The target was human Anterior gradient protein 3.

Target sequence: IAIKKEKRPPQTLSRGWGDDITWVQTYEEGLFYAQKSKKPLMVIHHLEDCQYSQALKKVFAQNEEIQEMAQNKFIMLNLMHETTDKNLSPDGQYVPRIMFVDPSLTVRADIAGRYSNRLYTYEPRDLPLLIENMKKALRLIQSEL

Starting minibinder: QHSYYSSPHEYYFRRAIFLWNEARLKGLRNMPKVRRELNYYIRMMEKYLPQLNEFAREIHLRLIRIIRRYLAQ

Structure prediction before any mutation:
């Protein structure tokens, strides 16, 4: 079943991460579509008043390769990070944080960024690593399906 | 800020999926606290099943089945 592209208020759902991407609103919705489409879920945690989140968002939204992959090969979710509950932030309370979940409901903790104390954060200069990690998420699904 | 508050069913779903994944990766299946907490999240997810739309109900039931099978090993 192909994912239907729906026009939604761009600023509410995209929150600046790319208006041409189809953004789901919840983990439930995202994982449902991920399993049906056999695409990974990419989840971005961010905060409006976080300079690091805003800096990453700007270059993310401008990068054509990231935008193409997000539009065509991923189910995309962005969440304003607001919780202090460690059960919802298993590796810490930092933002920005980007994680991948397989259609099998496997959280890909093995796909990490550059920093040992903030495993899933990226800085603007780390976009090449993010691109490689997005490709890694796609490859891992193929080898396990 | 309220745009991202989870409904109760989404909250328990997220806690369940992350705890199950952590338990699987760290070999915690036999820890009594982990088993109790996973079973608690299953019960809470089941409590809200009648209120869910079709896609939420399907993915909840799939996660419940996965976690129950995991705990039965």
């Amino acid at each position: 079943i192909a994912i239907k592209k729906e026009k939604r208020p761009p600023q509410t759902l995209s929150r600046g991460w790319g208006d041409d991407i189809t953004w789901v609103q919840t983990y439930e919705e995202g994982l449902f579509y991920a399993q049906k489409s056999k695409k990974p879920l990419m989840v971005i945690h961010h905060l409006e008043d976080c300079q690091y989140s805003q800096a990453l968002k700007k270059v993310f939204a401008q990068n054509e390769e990231i935008q193409e992959m997000a539009q065509n090969k991923f189910i995309m979710l962005n969440l304003m990070h607001e919780t202090t509950d460690k059960n919802l932030s298993p590796d810490g309370q930092y933002v920005p944080r980007i994680m991948f979940v397989d259609p099998s409901l496997t959280v890909r903790a093995d796909i990490a960024g550059r920093y040992s104390n903030r495993l899933y954060t990226y800085e603007p200069r780390d976009l090449p690593l993010l691109i490689e990690n997005m490709k890694k998420a796609l490859r891992l699904i193929q080898s396990e399906l | 800020q309220h745009s991202y508050y989870s409904s109760p069913h989404e909250y328990y779903f997220r806690r369940a999926i992350f705890l199950w994944n952590e338990a699987r990766l760290k070999g915690l299946r036999n820890m009594p606290k982990v088993r109790r907490e996973l079973n608690y999240y299953i019960r809470m997810m089941e409590k809200y099943l009648p209120q869910l739309n079709e896609f939420a109900r399907e993915i909840h039931l799939r996660l419940i089945r996965i976690i129950r099978r995991y705990l039965a090993q």

All structures and binding effects described here were computed, and none was measured in an experiment.

The first step changed F to I at position 55, in the binder's third helix, where the ring had rested against the target's F32. The mutation was predicted to be harmful. Isoleucine touched both F32 and Y33, but the binder shifted and its H9 lost a hydrogen bond to the target's E28. The branched side chain may have seated this helix differently.

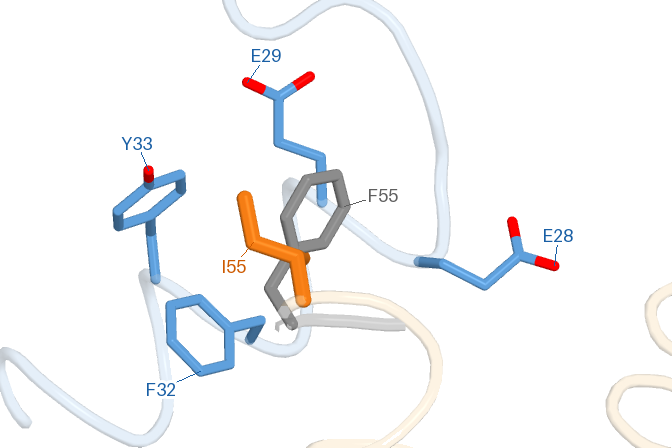
F to I at position 55, with the old side chain in gray, the new one in orange and target residues E28, E29, F32 and Y33 in blue. Dashes in these pictures mark polar contacts in a single prediction; only those that persist from model to model count as bonds in the text.

Back on the starting design, the next mutation was I to V at position 17, a first-helix residue that lay against the target's L105. Computed binding stayed about level, and isoleucine was retained. The shorter valine only grazed the target's L31, L105 and V107, suggesting that isoleucine's extra carbon had contributed little.

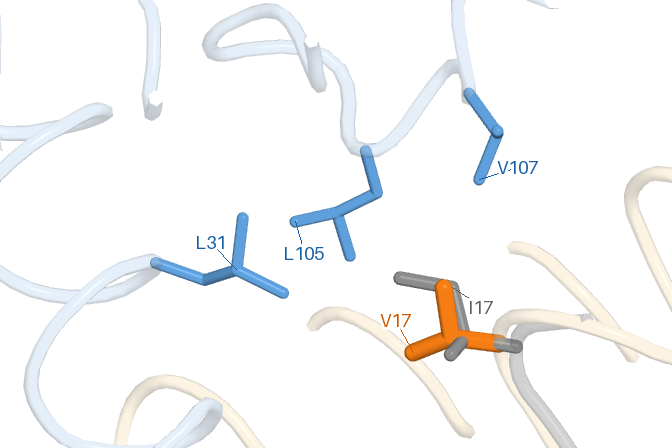
I to V at position 17, beside target residues L31, L105 and V107.

Step three combined Q to G at position 1, H to Y at position 9 and I to F at position 17. Q1 had no lasting partner, while H9 hydrogen-bonded to the target's E28 and I17 met its L105. The variant came out behind in the prediction. In a shifted pose, phenylalanine spread across the target's L31, V101, L105 and V107, but tyrosine hardly reached E28 and glycine made only glancing contact. No single mutation could be blamed.

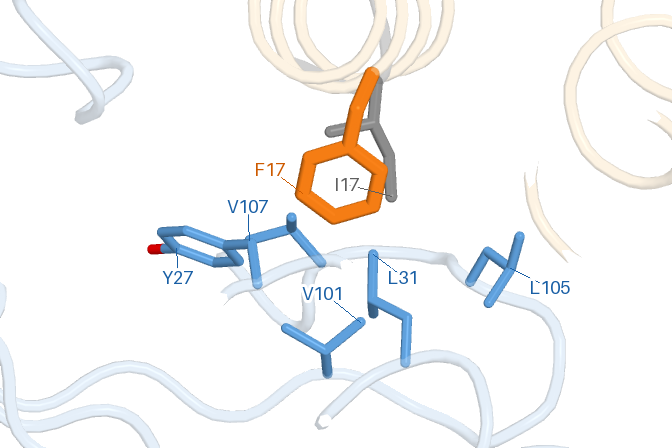
I to F at position 17, among target residues Y27, L31, V101, L105 and V107.

H to N at position 9 then replaced that same partner of the target's E28 on its own. Predicted affinity decreased sharply, and the binder could no longer be placed reliably. Histidine's size and shape may have mattered here, since asparagine can also donate a hydrogen bond.

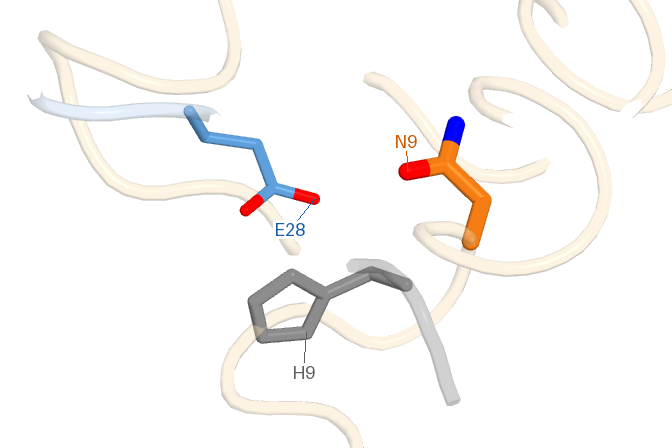
H to N at position 9, with the target's E28.

Next came R to L at position 62, in the third helix. The arginine had lain along the target's Q35, hydrogen-bonding to it and to the backbone of P103. This design was predicted to bind far worse. Leucine touched the target's Q35 and L145 in an altered pose, but its side chain cannot form hydrogen bonds, a likely handicap at this polar spot.

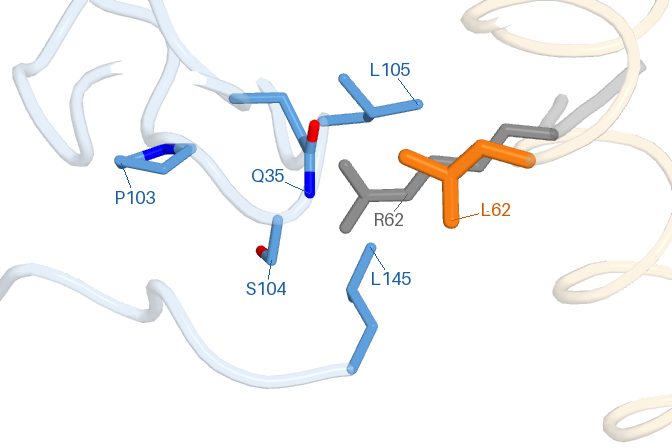
R to L at position 62, near target residues Q35, P103 and L145.

One turn along the helix, I to K at position 66 replaced a side chain that leaned on the target's L105. Computed binding went up slightly, and this became the working design. Lysine kept the L105 contact and added a salt bridge to the target's E144, probably because its long stem could still cover the leucine while its charged tip reached the acid. Elsewhere, the binder's R24 gained a hydrogen bond to the target's T106.

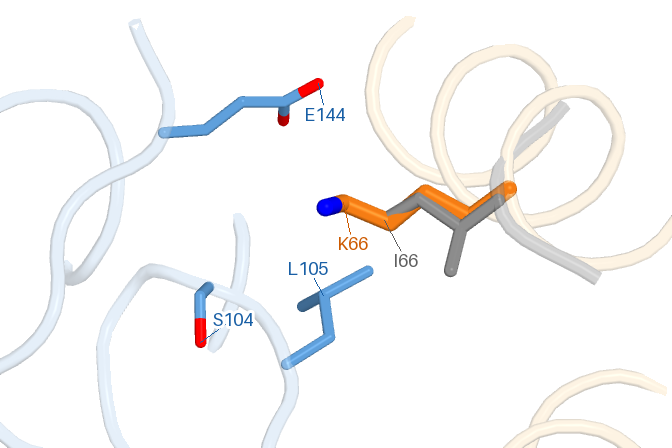
I to K at position 66, with target residues S104, L105 and E144.

With K66 in place, step seven changed W to E at position 20, another neighbor of the target's L105. The mutation was predicted to be harmless, though it brought no gain and was not kept. Glutamate found no steady partner, the binder moved, and its I17 and N21 lost contacts with L105. The contacts did not explain why this cost so little.

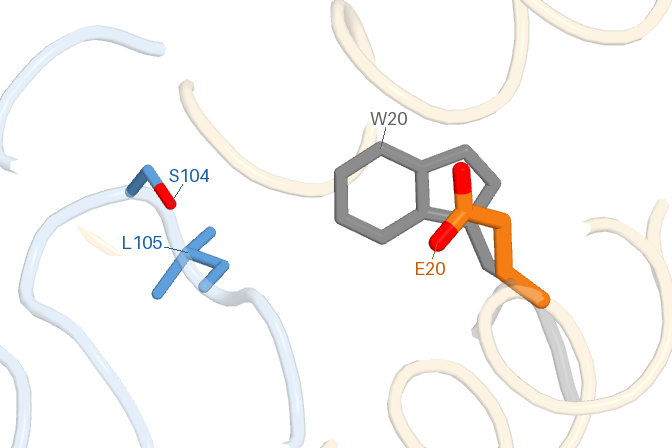
W to E at position 20, beside target residues S104 and L105.

The following step made three mutations in the first helix: E to N at position 10, F to R at position 13 and F to L at position 18. On the target, E10 had touched T26 and E28, F13 had covered Y27, E28 and L31, and F18 had met Y27, L88 and V107. The combination came out far behind in the prediction, with no trustworthy binding pose. Taking two aromatic rings off a largely nonpolar surface was a plausible cause, though neither change was tested alone.

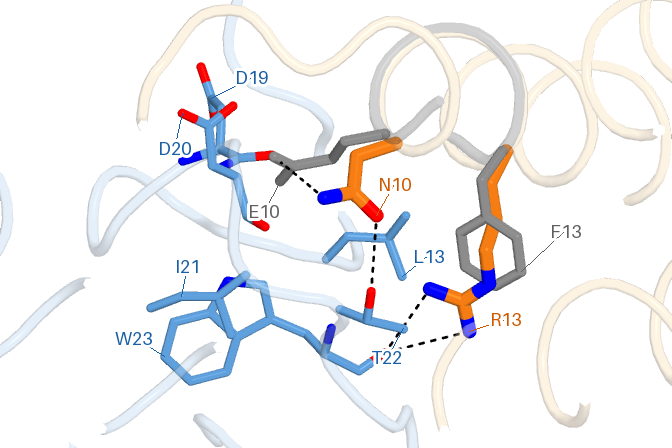
E to N at position 10 and F to R at position 13, with the old binder overlaid on the new pose near target residues L13 and D19 to W23.

Another trio changed Y to S at position 4, I to Y at position 17 and N to S at position 21. Y4, in a loop, had no steady contact in the working design. I17 touched the target's L105, and N21 hydrogen-bonded to the backbone of its L105 and V107. Computed binding went down steeply, and the binder's placement became uncertain. A tyrosine hydroxyl may have been unwelcome among nonpolar side chains, but either serine could also have contributed.

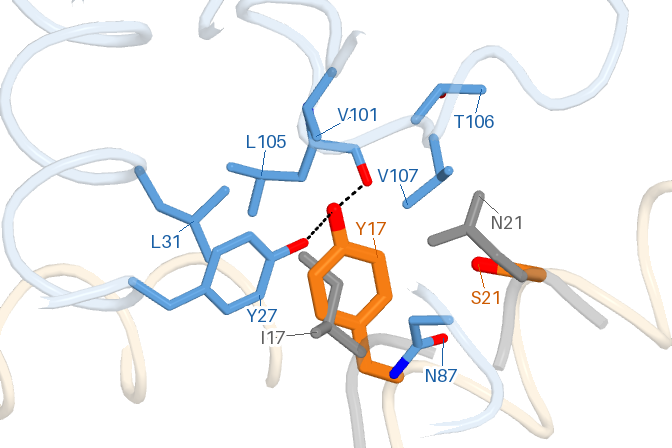
I to Y at position 17 and N to S at position 21, with target residues including L31, L105, T106 and V107.

Step ten brought Y to V at position 5, H to R at position 9 and E to Y at position 58. Y5 had no regular partner, H9 bonded to the target's E28, and E58 touched the target's F32, hydrogen-bonded to Q35 and formed a salt bridge with K36. Predicted affinity decreased. Valine remained unengaged, arginine only brushed E28, and tyrosine kept F32 and Q35 but gave up the salt bridge. Losing that charge pair, the histidine or both may have been responsible.

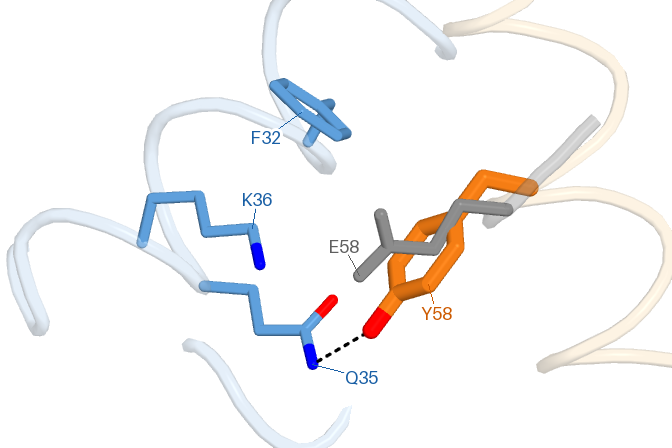
E to Y at position 58, facing target residues F32, Q35 and K36.

I to D at position 59 altered a third-helix residue nestled against the target's E28, L31 and F32. It was predicted to be very harmful, and no dependable pose emerged. Aspartate would have put a negative charge against nonpolar side chains and next to another acid, which probably explains the loss.

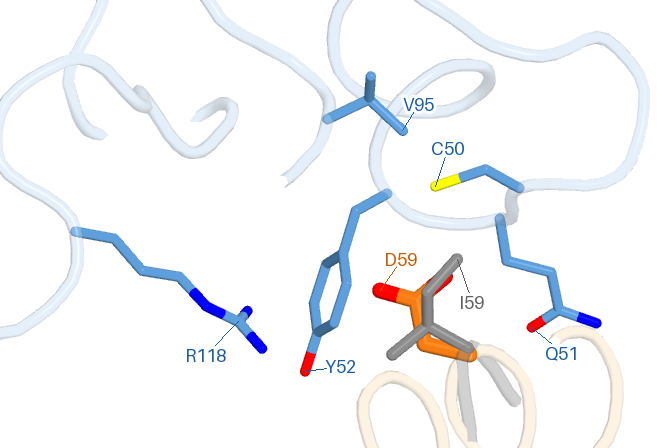
I to D at position 59, with the old binder overlaid on the new pose near target residues C50, Q51, Y52, V95 and R118.

N to S at position 21 was then tried alone. Besides bonding to the target's backbone at L105 and V107, the asparagine had sat against T106 and V107. The variant was predicted to bind worse. Serine preserved these interactions, but the pose changed and the binder's H9 and E10 lost contacts with the target's E28. Perhaps the shorter side chain could reach the backbone only by drawing the binder out of position.

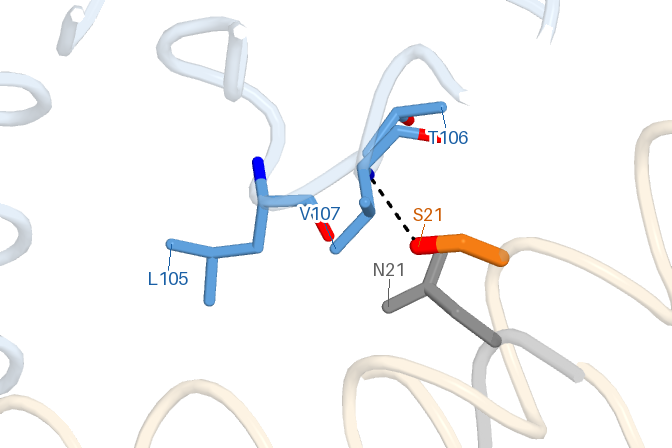
N to S at position 21, alongside target residues L105, T106 and V107.

Step thirteen reversed a charge with E to R at position 10, where glutamate had rested on the target's T26 and E28. Computed binding went down a long way. Arginine scarcely touched either residue, and the binder shifted, separating its F13 from the target's Y27 and its I17 from L105. A positive charge near E28 looks attractive, but the longer side chain apparently fitted poorly in this setting.

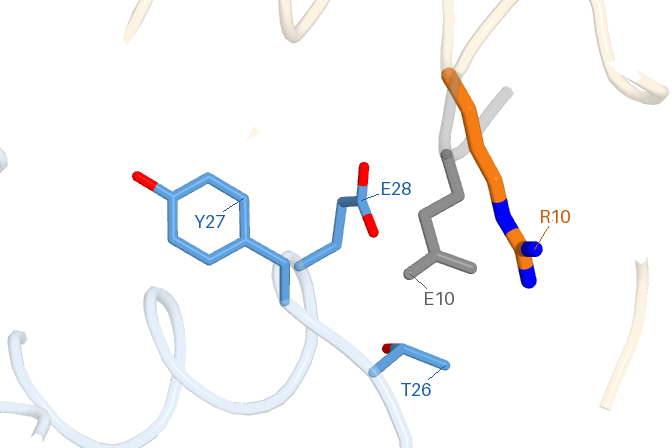
E to R at position 10, near target residues T26, Y27 and E28.

The next step combined E to R at position 10, R to L at position 14 and F to I at position 55. On the target, E10 had touched T26 and E28, R14 had lain against Y27 and L88 with a salt bridge to D85, and F55 had met F32. The set came out ahead in the prediction, and all three mutations joined K66 in the working design. Leucine kept Y27 and L88 without the salt bridge, isoleucine added the target's Y33, and R10 still made little contact.

Two of these mutations had been predicted to be harmful alone, so their effects seemed to depend on context. Removing R14 may have relieved repulsion with the new arginine one helical turn away, but the leucine was never tested separately.

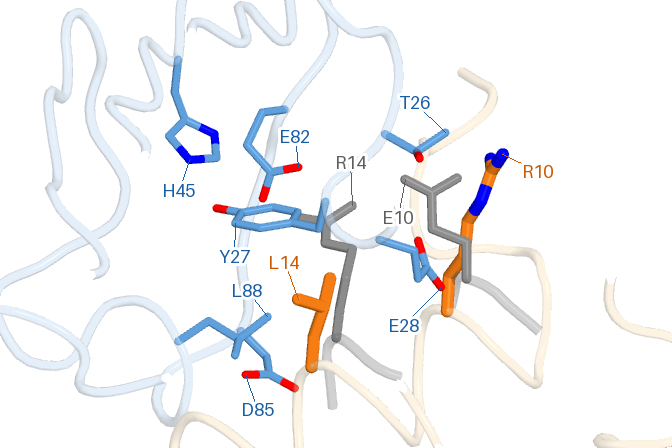
R to L at position 14 and E to R at position 10, with target residues including Y27, E28, D85 and L88.

On this background, I to F at position 17 was made by itself, replacing an isoleucine that still leaned on the target's L105. Predicted affinity increased, and the mutation was carried forward. The ring reached the target's L31, V101, L105 and V107, probably filling a hydrophobic patch that the smaller side chains had left partly open. The binder's R10 also gained a salt bridge to the target's E28. In step three, the accompanying mutations or the different background may have hidden this benefit.

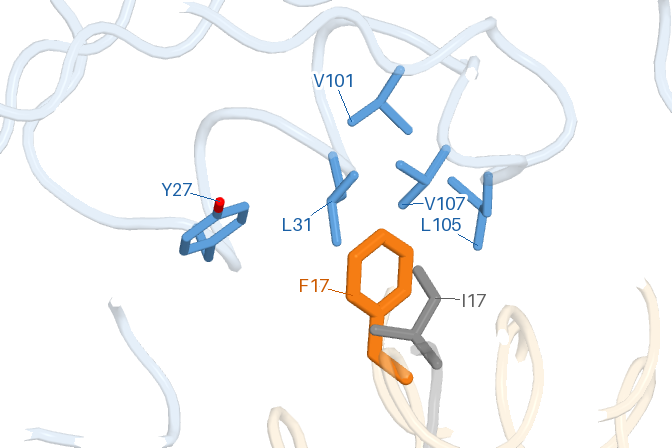
I to F at position 17, with target residues Y27, L31, V101, L105 and V107.

L to R at position 25 changed a first-helix residue that touched the target's A109. Computed binding was essentially unchanged, so leucine stayed. Arginine made the same contact, suggesting that its hydrocarbon stem could stand in for leucine there.

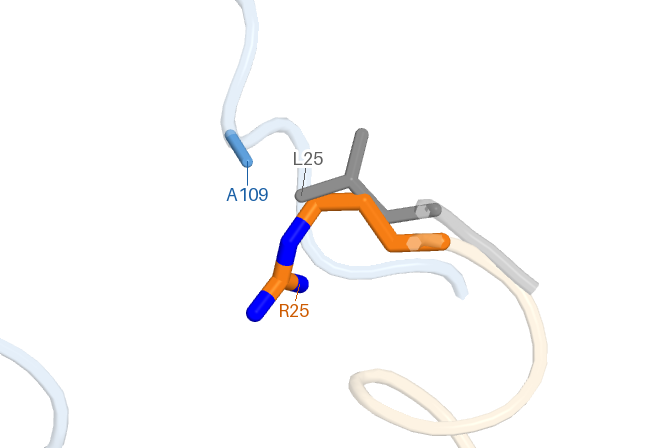
L to R at position 25, next to the target's A109.

The best design of the series therefore carried R10, L14, F17, I55 and K66, and it was predicted to bind far better than the start.

Final minibinder: QHSYYSSPHRYYFLRAFFLWNEARLKGLRNMPKVRRELNYYIRMMEKYLPQLNEIAREIHLRLIRKIRRYLAQ

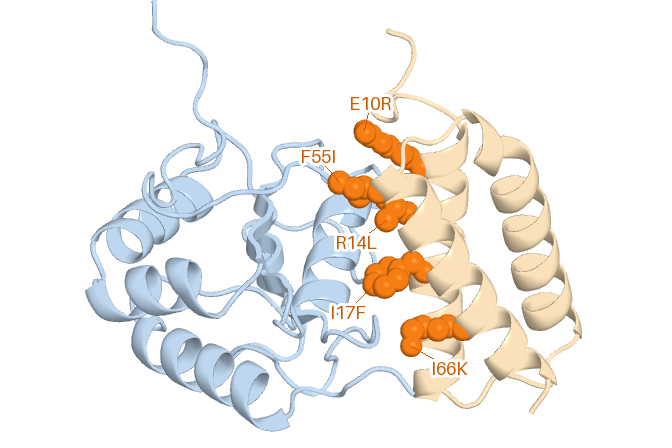
The final complex, with the target in pale blue, the binder in pale orange and the side chains that differ from the start as orange spheres.

Overall, the predictions favored a hydrophobic center covering the target's Y27, L31, F32, V101, L105 and V107. Phenylalanine suited binder position 17 and a nonpolar side chain suited position 59, with the rings of F13 and F18 alongside. Around that center they favored well-placed polar groups: asparagine at 21 for the target's backbone, arginine at 62 for its Q35, lysine at 66 near its E144, histidine at 9 and possibly glutamate at 58 for the target's K36. The binder's R10, L14 and I55 were favored as a set, while positions 20 and 25 each tolerated a charged replacement.

The predictions argued against an acid at position 59, leucine at 62, a shorter side chain at 21 and replacing H9. They also went against introducing R10 or I55 alone, so those mutations are best judged together with the residues around them.